# Designing a minibinder against a YheE family protein

The target is a YheE family protein from Bacillales, and the sequence used here may be one domain of it.

Target sequence: MMTHFTYQPFLSKQTRRREYRISFFYKGQLYNGIYHYDGQIDWDERPDEADIKKLTTQVHEFMLFHVYDA

Starting minibinder, 93 residues: GTVAVALDRNRPLGGSPEAEELRRPRDPDEPPPALGFLNLEDPERSVRRLAERLRRARRRGRRRFLVPLVADSEAELARARRYLARVPALAAQ

Here is the predicted structure of the unmutated complex.
């Protein structure tokens, strides 16, 4: 369901930790946000309530597989 | 080492003081918390994977462990807590 998922590391000045700028398409809409070092997600635009659980779940699984389990 | 669990994510139901304390760096040289994830769409698999991730984190010397989750209600949060209690290392807390 998510396509073109990207994650780009940056050094957060607030936390002094590596965090990730994330981007992907879902149902033809572009989503952007920050995946924090503690797993919190700050969305640039909050997903619709009907989608937010699924999107958040899929983002967590993606980040664990590619970043934290790797 | 000490392992603690943060059960509230996206703060729609509020955050716990323990989770907030786990997020703070205490020492510039201390690594950040290790992450798990409880996927309530497949909780039995998630419990097994959490146990594996926690064991791996402990072997790597990680002292803090956070488990993000997404819950829409007190009932879902209570359900998540019941599954987390089944993870052996977490249940020993």

The site has two parts. A helical face of the target runs from Lys53 to Asp69, with Thr56, Thr57, His60, Leu64 and Tyr68 offering surfaces for packing and Lys53, Glu61 and Asp69 offering charges. Beside it, the target's strands and loops present Arg17, Tyr37, Asp38, Gly39 and Gln40.

All structures and changes in binding described here are computed predictions, not experimental observations. Each trial makes one or more mutations in the best binder so far, called the incumbent, and is compared with it.

## Trial 1: S16A

With S16A, the design ranks better. Binder position 16 lies in a loop, and neither serine nor alanine keeps in contact with the target. Elsewhere, binder Asp8 gains a hydrogen bond to target Gln40, and binder Arg11 settles against the same residue. Removing the hydroxyl may act indirectly, by changing how the loop sits. S16A is carried forward in the new incumbent.

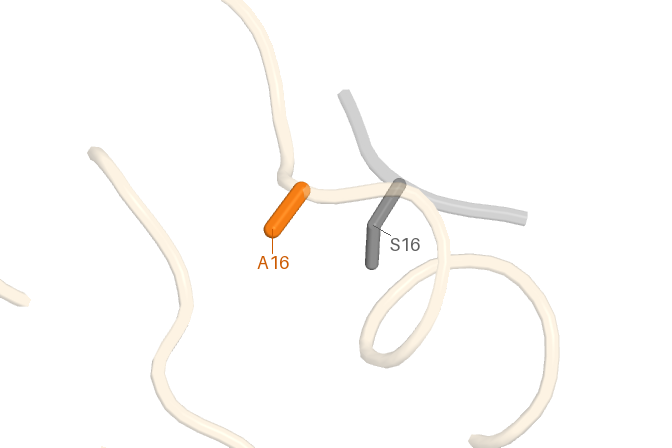
S16A in close-up, with the old side chain gray and the new one orange; target residues, otherwise blue, are too distant to be drawn. Only one of the repeated predictions is pictured each time, with dashes for its possible hydrogen bonds; the text follows the consensus of the predictions, so the two can differ.

## Trial 2: L35T

The predicted effect of L35T is strongly negative. Leu35, on the binder's third strand, rests against target Asp38, Gly39 and Tyr68. With threonine, the binder can no longer be placed reliably on the target. Threonine is shorter, more polar and branched near the backbone, so it probably cannot cover the surface that leucine does. Leu35 stays.

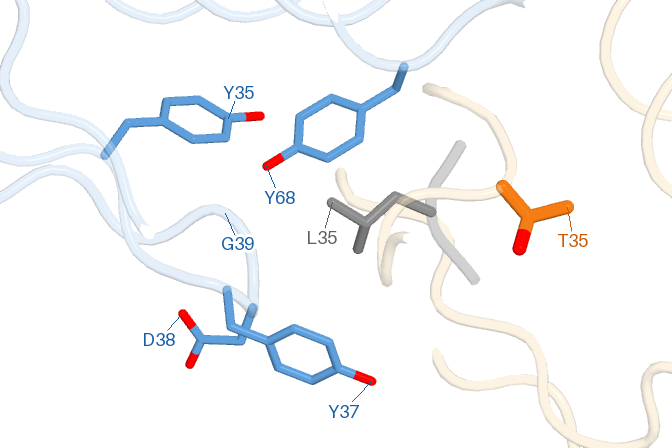
L35T beside target Tyr35, Tyr37, Asp38, Gly39 and Tyr68.

## Trial 3: P68Q

P68Q leaves predicted binding about the same. Pro68, on the binder's fourth strand, lies against target His60. Glutamine keeps that contact, reaches target Gly39 and forms a hydrogen bond to the backbone of target Asp38. Added contacts need not pay: the cost of taking an amide out of water may cancel their benefit. The mutation is not adopted.

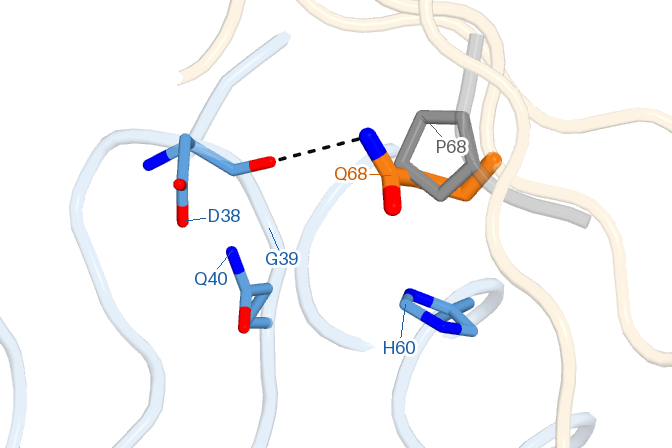
P68Q with target Asp38, Gly39, Gln40 and His60.

## Trial 4: R56W

R56W ranks far worse. From the binder's second helix, Arg56 forms a salt bridge with target Asp69 and a hydrogen bond to the backbone of target Tyr68. The tryptophan variant yields no trustworthy model of the complex. A bulky, neutral ring cannot replace the salt bridge, which suggests that this acidic end of the target helix favors a flexible, positive partner. The incumbent stands.

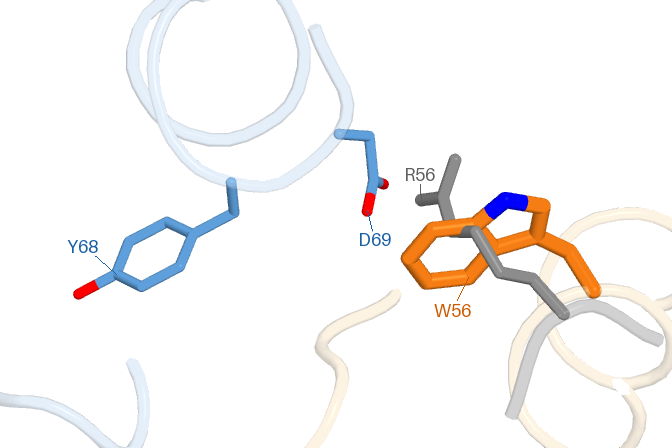
R56W next to target Tyr68 and Asp69.

## Trial 5: N10T

Predicted binding is weaker with N10T. In the incumbent, Asn10 on the second strand touches target Thr56 and forms a hydrogen bond to target His60. Threonine holds neither contact, perhaps because its polar group has less reach.

Other interactions also disappear: binder Asp8 with target Gln40, binder Pro32 with target Tyr37, and the salt bridge from binder Arg49 to target Glu61. Asn10 is retained.

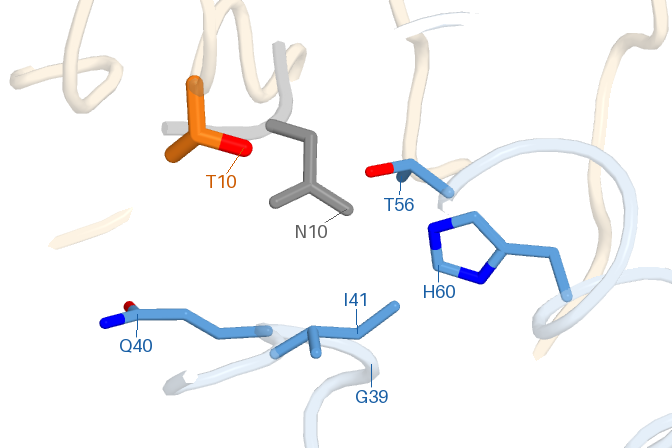
N10T among target Gly39, Gln40, Ile41, Thr56 and His60.

## Trial 6: F37Y, R53D, P68I, E76L

Together, F37Y, R53D, P68I and E76L rank far worse. In the incumbent, Phe37 on the third strand lies across target Thr57, His60, Glu61 and Leu64, and binder Pro68 also meets that histidine. Binder Arg53 touches target Leu64 and pairs with target Asp69, while binder Glu76 pairs with target Lys53.

The variant's placement is uncertain. It removes the binder's half of both salt bridges and may set an acid against target Asp69. That is a plausible explanation, but no single mutation can be blamed, and none is kept.

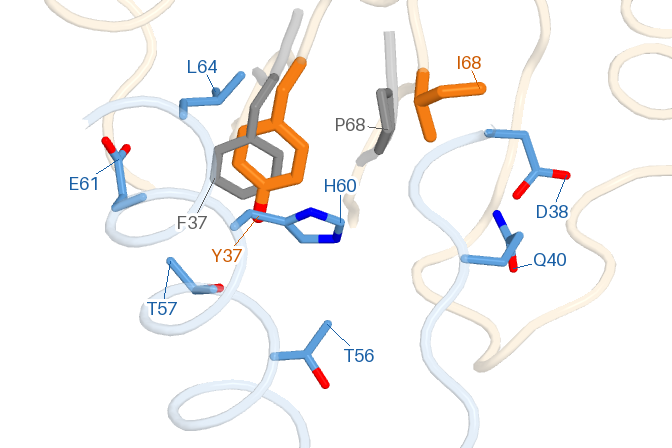
F37Y and P68I, laid onto the earlier design's pose, near target Asp38, Thr57, His60, Glu61 and Leu64.

## Trial 7: L35F, N39T, V70P

Combining L35F, N39T and V70P makes predicted binding much weaker. Beforehand, binder Leu35 sits against target Asp38, Gly39 and Tyr68, binder Asn39 forms a hydrogen bond from a loop to target Glu61, and binder Val70 meets target Lys53 and Thr56.

No dependable arrangement emerges for the variant. Phenylalanine may crowd the leucine's site, threonine may miss the glutamate, and proline, which lacks a backbone NH, may disturb the fourth strand. The trial cannot separate these effects, and the incumbent remains.

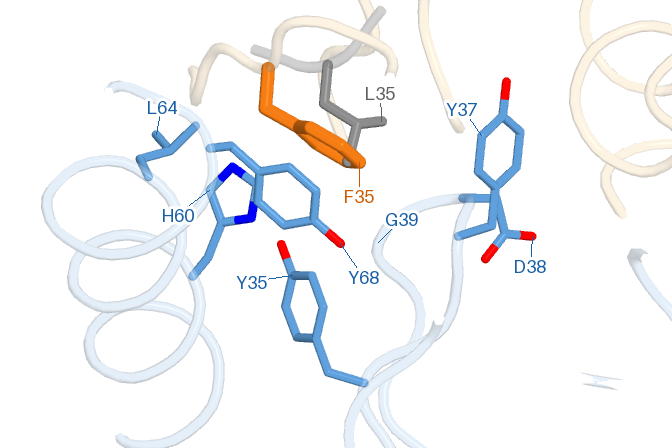
L35F amid target Tyr37, Asp38, Gly39, His60, Leu64 and Tyr68.

## Trial 8: R11Q, F37R, D72Y

R11Q, F37R and D72Y have a large negative predicted effect. The incumbent's Arg11 contacts target Gln40 and forms a salt bridge with target Asp42, and its Asp72 pairs with target Lys53. Both charges are removed, while binder Phe37 trades its ring on the target helix for a charged group that is costly to bury. Any of these changes could matter, but the new complex is too uncertain to inspect. All three are discarded.

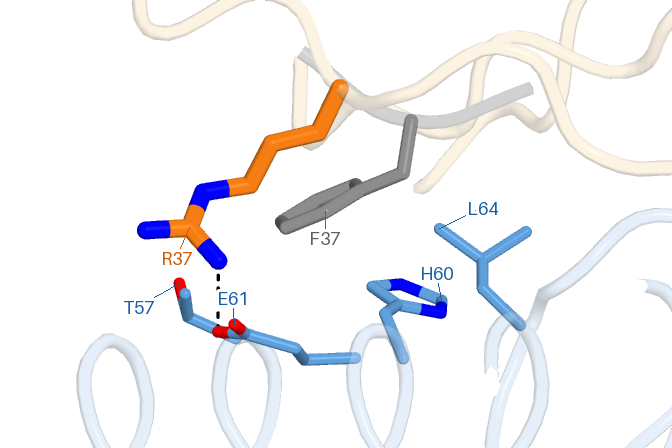
F37R facing target Thr57, His60, Glu61 and Leu64.

## Trial 9: R23I, L35I, V70A

The variant carrying R23I, L35I and V70A ranks far worse. Here the binder shifts on the target. Position 23, in its first helix, loses the salt bridge to target Asp38 and makes a backbone hydrogen bond to target Tyr37 instead. Binder Ile35 still meets target Tyr68 but exchanges target Asp38 and Gly39 for Leu64. Binder Ala70 only grazes target Thr56, where valine engaged both Thr56 and Lys53.

Contacts from binder Asp8 and Arg11 to target Gln40, and from binder Pro32 to target Arg17, are also lost. Side-chain shape may matter as well as hydrophobicity, although the missing salt bridge could also be responsible. The incumbent is unchanged.

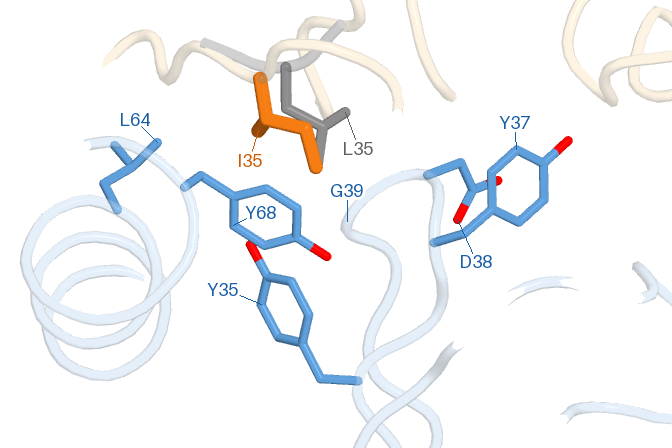
L35I with target Tyr35, Tyr37, Asp38, Gly39, Leu64 and Tyr68.

## Trial 10: P12S, E30A, N39G

For P12S, E30A and N39G, the predicted effect is negative. Binder Ser12 lacks the proline's contact with target Arg46, and binder Gly39 lacks the asparagine's hydrogen bond to target Glu61. Binder Ala30 keeps its bond to target Arg17, as one might expect of an interaction made through the backbone.

Binder Asp8, Pro33 and Phe37 also lose contacts with target Gln40, Tyr37 and Glu61, respectively. The changes at 12 and 39 look the likelier causes, though neither is isolated. The set is dropped.

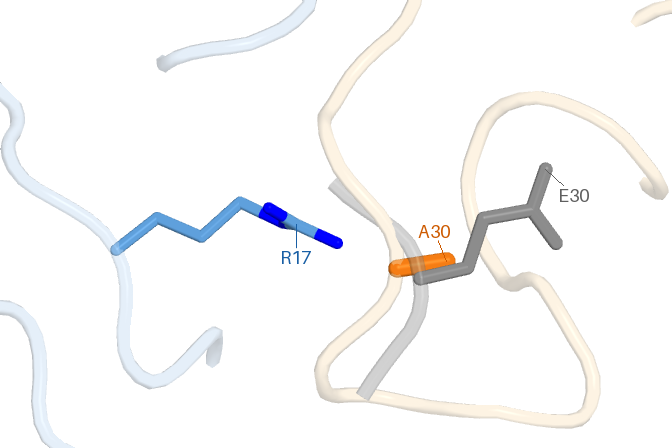
E30A alongside target Arg17.

## Trial 11: G15D, E52A, P68L

Combining G15D, E52A and P68L makes predicted binding stronger. Binder positions 15, in a loop, and 52, in the second helix, have no lasting target contact before or after. Binder Leu68 keeps the contact with target His60 and extends to target Gly39. Binder Asn39 now also packs against target Glu61, while the contacts with target Gln40 gained in trial 1 disappear.

Glutamine at binder position 68 also reaches target Gly39, without benefit, so leucine may help by filling that space without burying a polar group. The other mutations could contribute, however. All three join S16A in the incumbent.

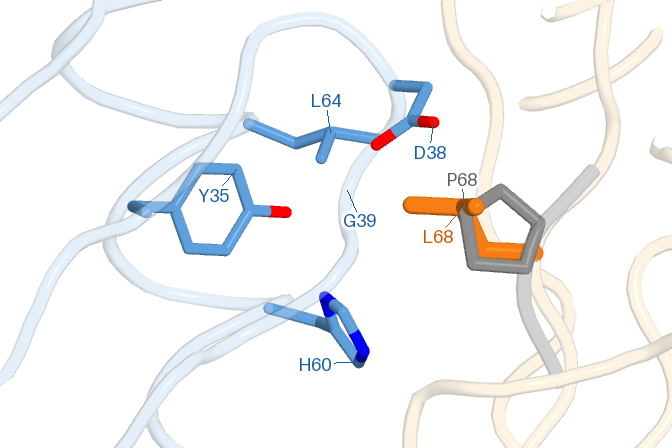
P68L near target Tyr35, Asp38, Gly39, His60 and Leu64.

## Trial 12: R23Y, P25E, E41A

With R23Y, P25E and E41A, the design ranks far worse. Binder Arg23 has a salt bridge to target Asp38 and a backbone hydrogen bond to target Tyr37. The binder's loop residues Pro25 and Glu41 merely brush target Tyr37 and Lys54, respectively.

How the variant would sit is unresolved. Removing a positive charge and adding a negative one nearby may make this segment a poor neighbor for target Asp38, and losing proline may loosen the loop. None of the mutations is carried forward.

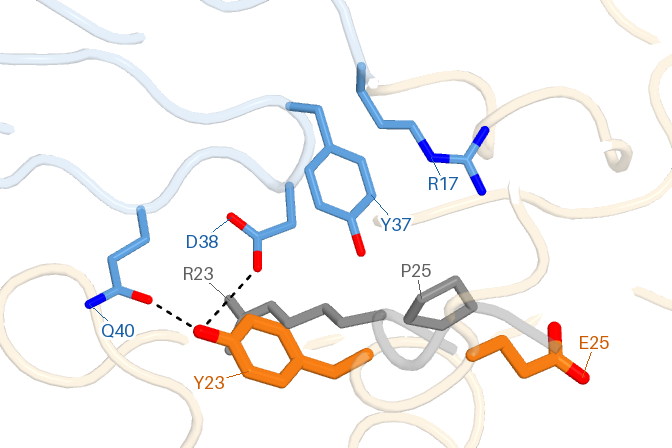
R23Y and P25E with target Arg17, Tyr37, Asp38 and Gln40.

## Trial 13: P33K, R53H, E76D

Predicted binding is much weaker after P33K, R53H and E76D. In the incumbent, Pro33 leans on target Tyr37, Arg53 both touches target Leu64 and bonds to its backbone, and Glu76 pairs with target Lys53. The variant has no reliable binding geometry. Histidine and aspartate are shorter than the residues they replace and may fail to reach, while lysine gives up proline's rigid ring. Their separate effects are unknown, and the incumbent holds.

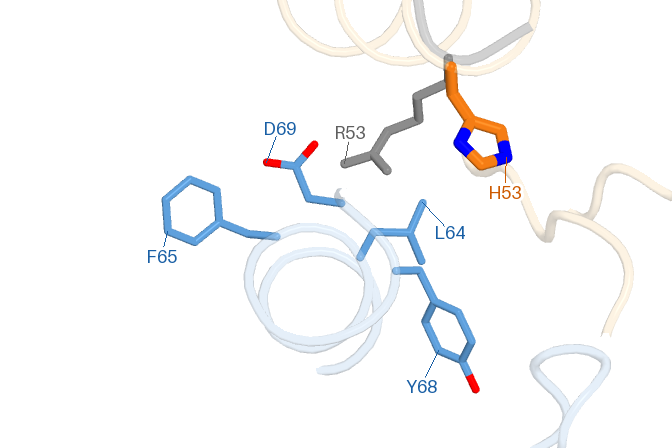
R53H, laid onto the earlier design's pose, beside target Leu64, Phe65, Tyr68 and Asp69.

## Trial 14: L13I, D27I, R56D, R60Y

The set L13I, D27I, R56D and R60Y ranks far worse. Binder positions 13 and 60 make no consistent target contact in either form, and position 27 loses only a glancing touch on target Arg17. The clearest change is that binder Asp56 cannot keep the arginine's salt bridge with target Asp69. Binder Arg53 also stops packing against target Leu64.

The charge reversal is the leading suspect, in line with trial 4, although it is not tested alone. The set is rejected.

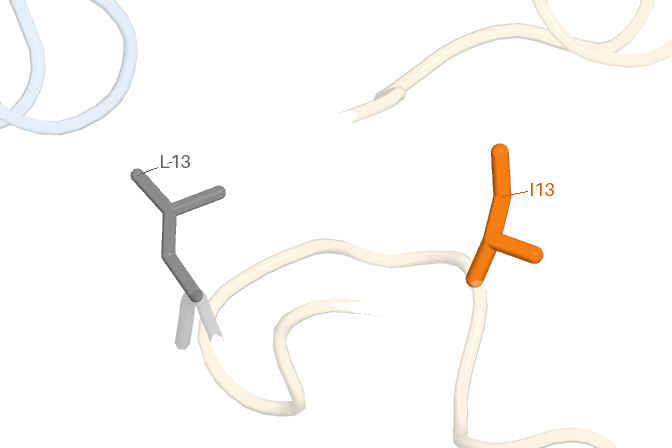
L13I, with the old binder laid onto the new pose and no target residue near enough to draw.

## Trial 15: E30M, P33R, F37Y

The predicted effect of E30M, P33R and F37Y is strongly negative. Before mutation, binder Glu30 has a backbone hydrogen bond to target Arg17, binder Pro33 meets target Tyr37, and binder Phe37 covers target Thr57, His60 and Glu61. The new contacts cannot be read with confidence.

The loop becomes more positive near target Arg17, and the tyrosine hydroxyl may fit poorly against the helix. As in trial 6, F37Y comes with other mutations, so its own effect remains open. The incumbent stays.

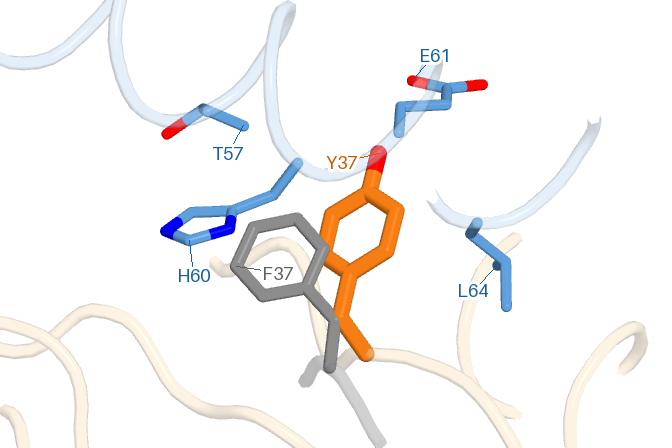
F37Y opposite target Thr57, His60, Glu61 and Leu64.

## Trial 16: T2S, A6D, P12I, A75E

Together, T2S, A6D, P12I and A75E rank better. These positions lie in the binder's first strand (2 and 6), second strand (12) and third helix (75), and none is in steady contact with the target in the incumbent or the variant.

The interface changes elsewhere. Binder Arg24 takes over the salt bridge to target Asp38 from Arg23, which also loses its bond to target Tyr37. Binder Asp27 gains a backbone hydrogen bond to target Arg17. An indirect adjustment of the loop is plausible, but the contacts do not reveal which mutation matters. All four enter the incumbent.

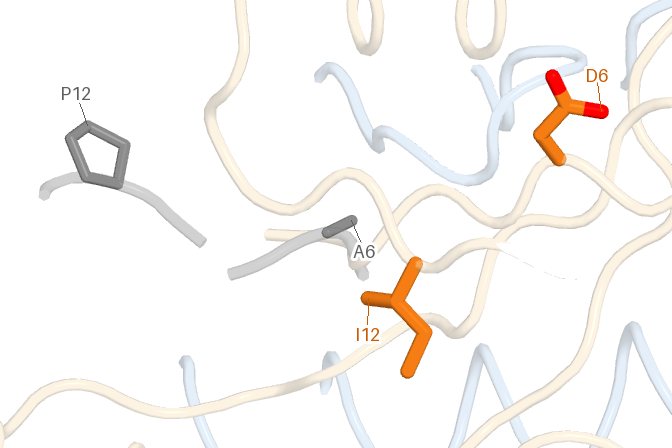
P12I and A6D, with the old binder laid onto the new pose and no target residue within drawing distance.

## Trial 17: P28F, P31K, P32E, N39P

P28F, P31K, P32E and N39P greatly weaken predicted binding. In the binder's loop, Pro28 rests on target Arg16, Pro31 lightly touches target Arg17, and Pro32 lies against target Arg17 and Tyr37. No convincing complex is found for the variant. Replacing three prolines probably makes the loop more flexible, and proline at binder position 39 lacks the amide side chain that can bond to target Glu61. These mutations are not kept.

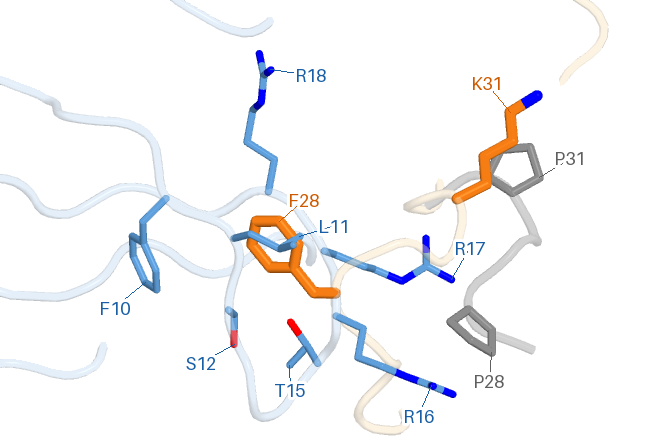
P28F and P31K, laid onto the earlier design's pose, near target Phe10, Thr15, Arg16, Arg17 and Arg18.

## Trial 18: E76Q

The predicted effect of E76Q is roughly neutral. On the binder's third helix, glutamine turns the salt bridge with target Lys53 into a hydrogen bond. A polar side chain of similar length seems sufficient, perhaps because binder Asp72 already offers that lysine a negative partner. The incumbent keeps Glu76.

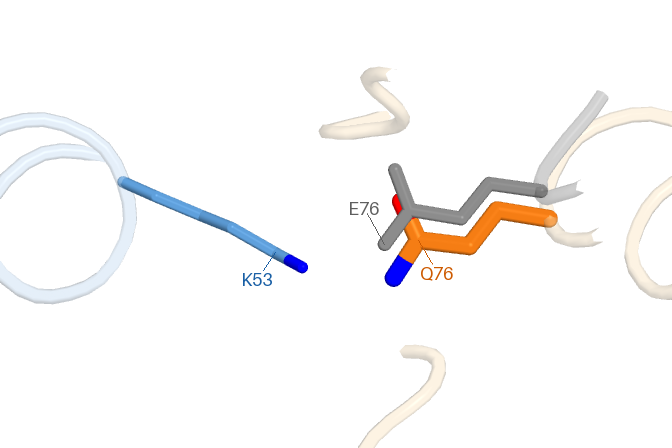
E76Q beside target Lys53.

## Trial 19: R23H, E30P, L66E, V70L

The design with R23H, E30P, L66E and V70L ranks far worse. In the incumbent, Arg23 now only skims target Tyr37 and Asp38, and Glu30 has its backbone bond to target Arg17. On the binder's fourth strand, Leu66 meets target Asp38, and Val70 meets target Lys53 and Thr56.

The variant's position on the target is unclear. Glutamate at 66 could repel target Asp38, proline could reshape the loop, and leucine at 70 could crowd the target helix. The incumbent is retained.

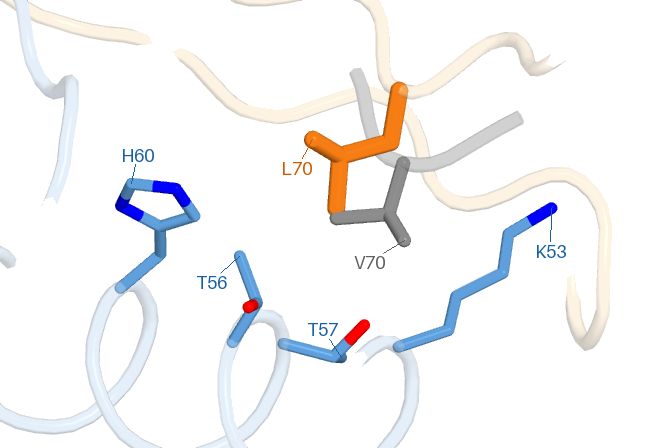
V70L with target Lys53, Thr56, Thr57 and His60.

## The final design

The best design overall is the incumbent from trial 16, which ranks far better than the start. It carries T2S, A6D, P12I, G15D, S16A, E52A, P68L and A75E. Only P68L makes steady contact with the target, so some of the predicted gain appears to be indirect.

Final sequence: GSVAVDLDRNRILGDAPEAEELRRPRDPDEPPPALGFLNLEDPERSVRRLAARLRRARRRGRRRFLVLLVADSEEELARARRYLARVPALAAQ

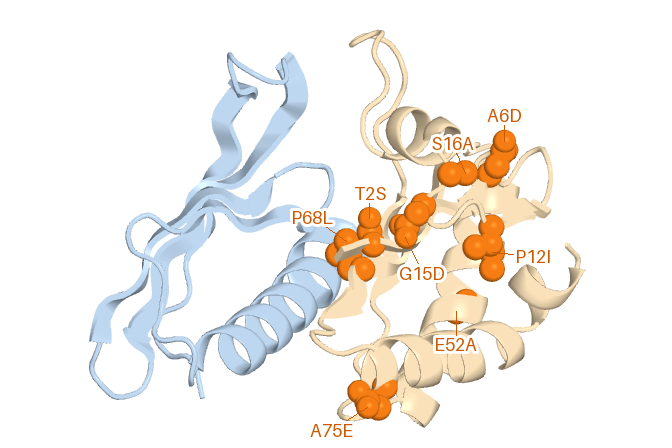
The whole final complex, with the target pale blue, the binder pale orange and side chains that differ from the start shown as orange spheres.

## What this target wants from a binder

The predictions favor nonpolar side chains on the binder's third and fourth strands. Leu35 meets target Asp38 and Tyr68, Phe37 covers the target helix around His60, Leu66 meets target Asp38, Leu68 spans target Gly39 and His60, and Val70 meets target Lys53 and Thr56. The case for leucine at 35 includes a single mutation, whereas the other preferences rest on combinations.

Around this center, the predictions favor complementary charges and hydrogen bonds. In the final model, binder Arg49, Arg53 and Arg56 pair with target Asp69, and the evidence is most direct for Arg56. Binder Arg45 and Asn39 engage target Glu61, and binder Arg24 pairs with target Asp38. Binder Asp72 and Glu76 face target Lys53, with glutamine about as good at 76. Asparagine is preferred to threonine at binder position 10, although its contacts are absent from the final model. The binder's proline-rich loop lies against target Arg16, Arg17 and Tyr37, with backbone hydrogen bonds at binder positions 27 and 30.

The predictions argue most clearly against threonine at binder position 35 and against giving up the arginine at 56. Less directly, they disfavor acids facing target Asp38 or Asp69, replacement of binder Phe37, and removal of the loop prolines that rest on the target.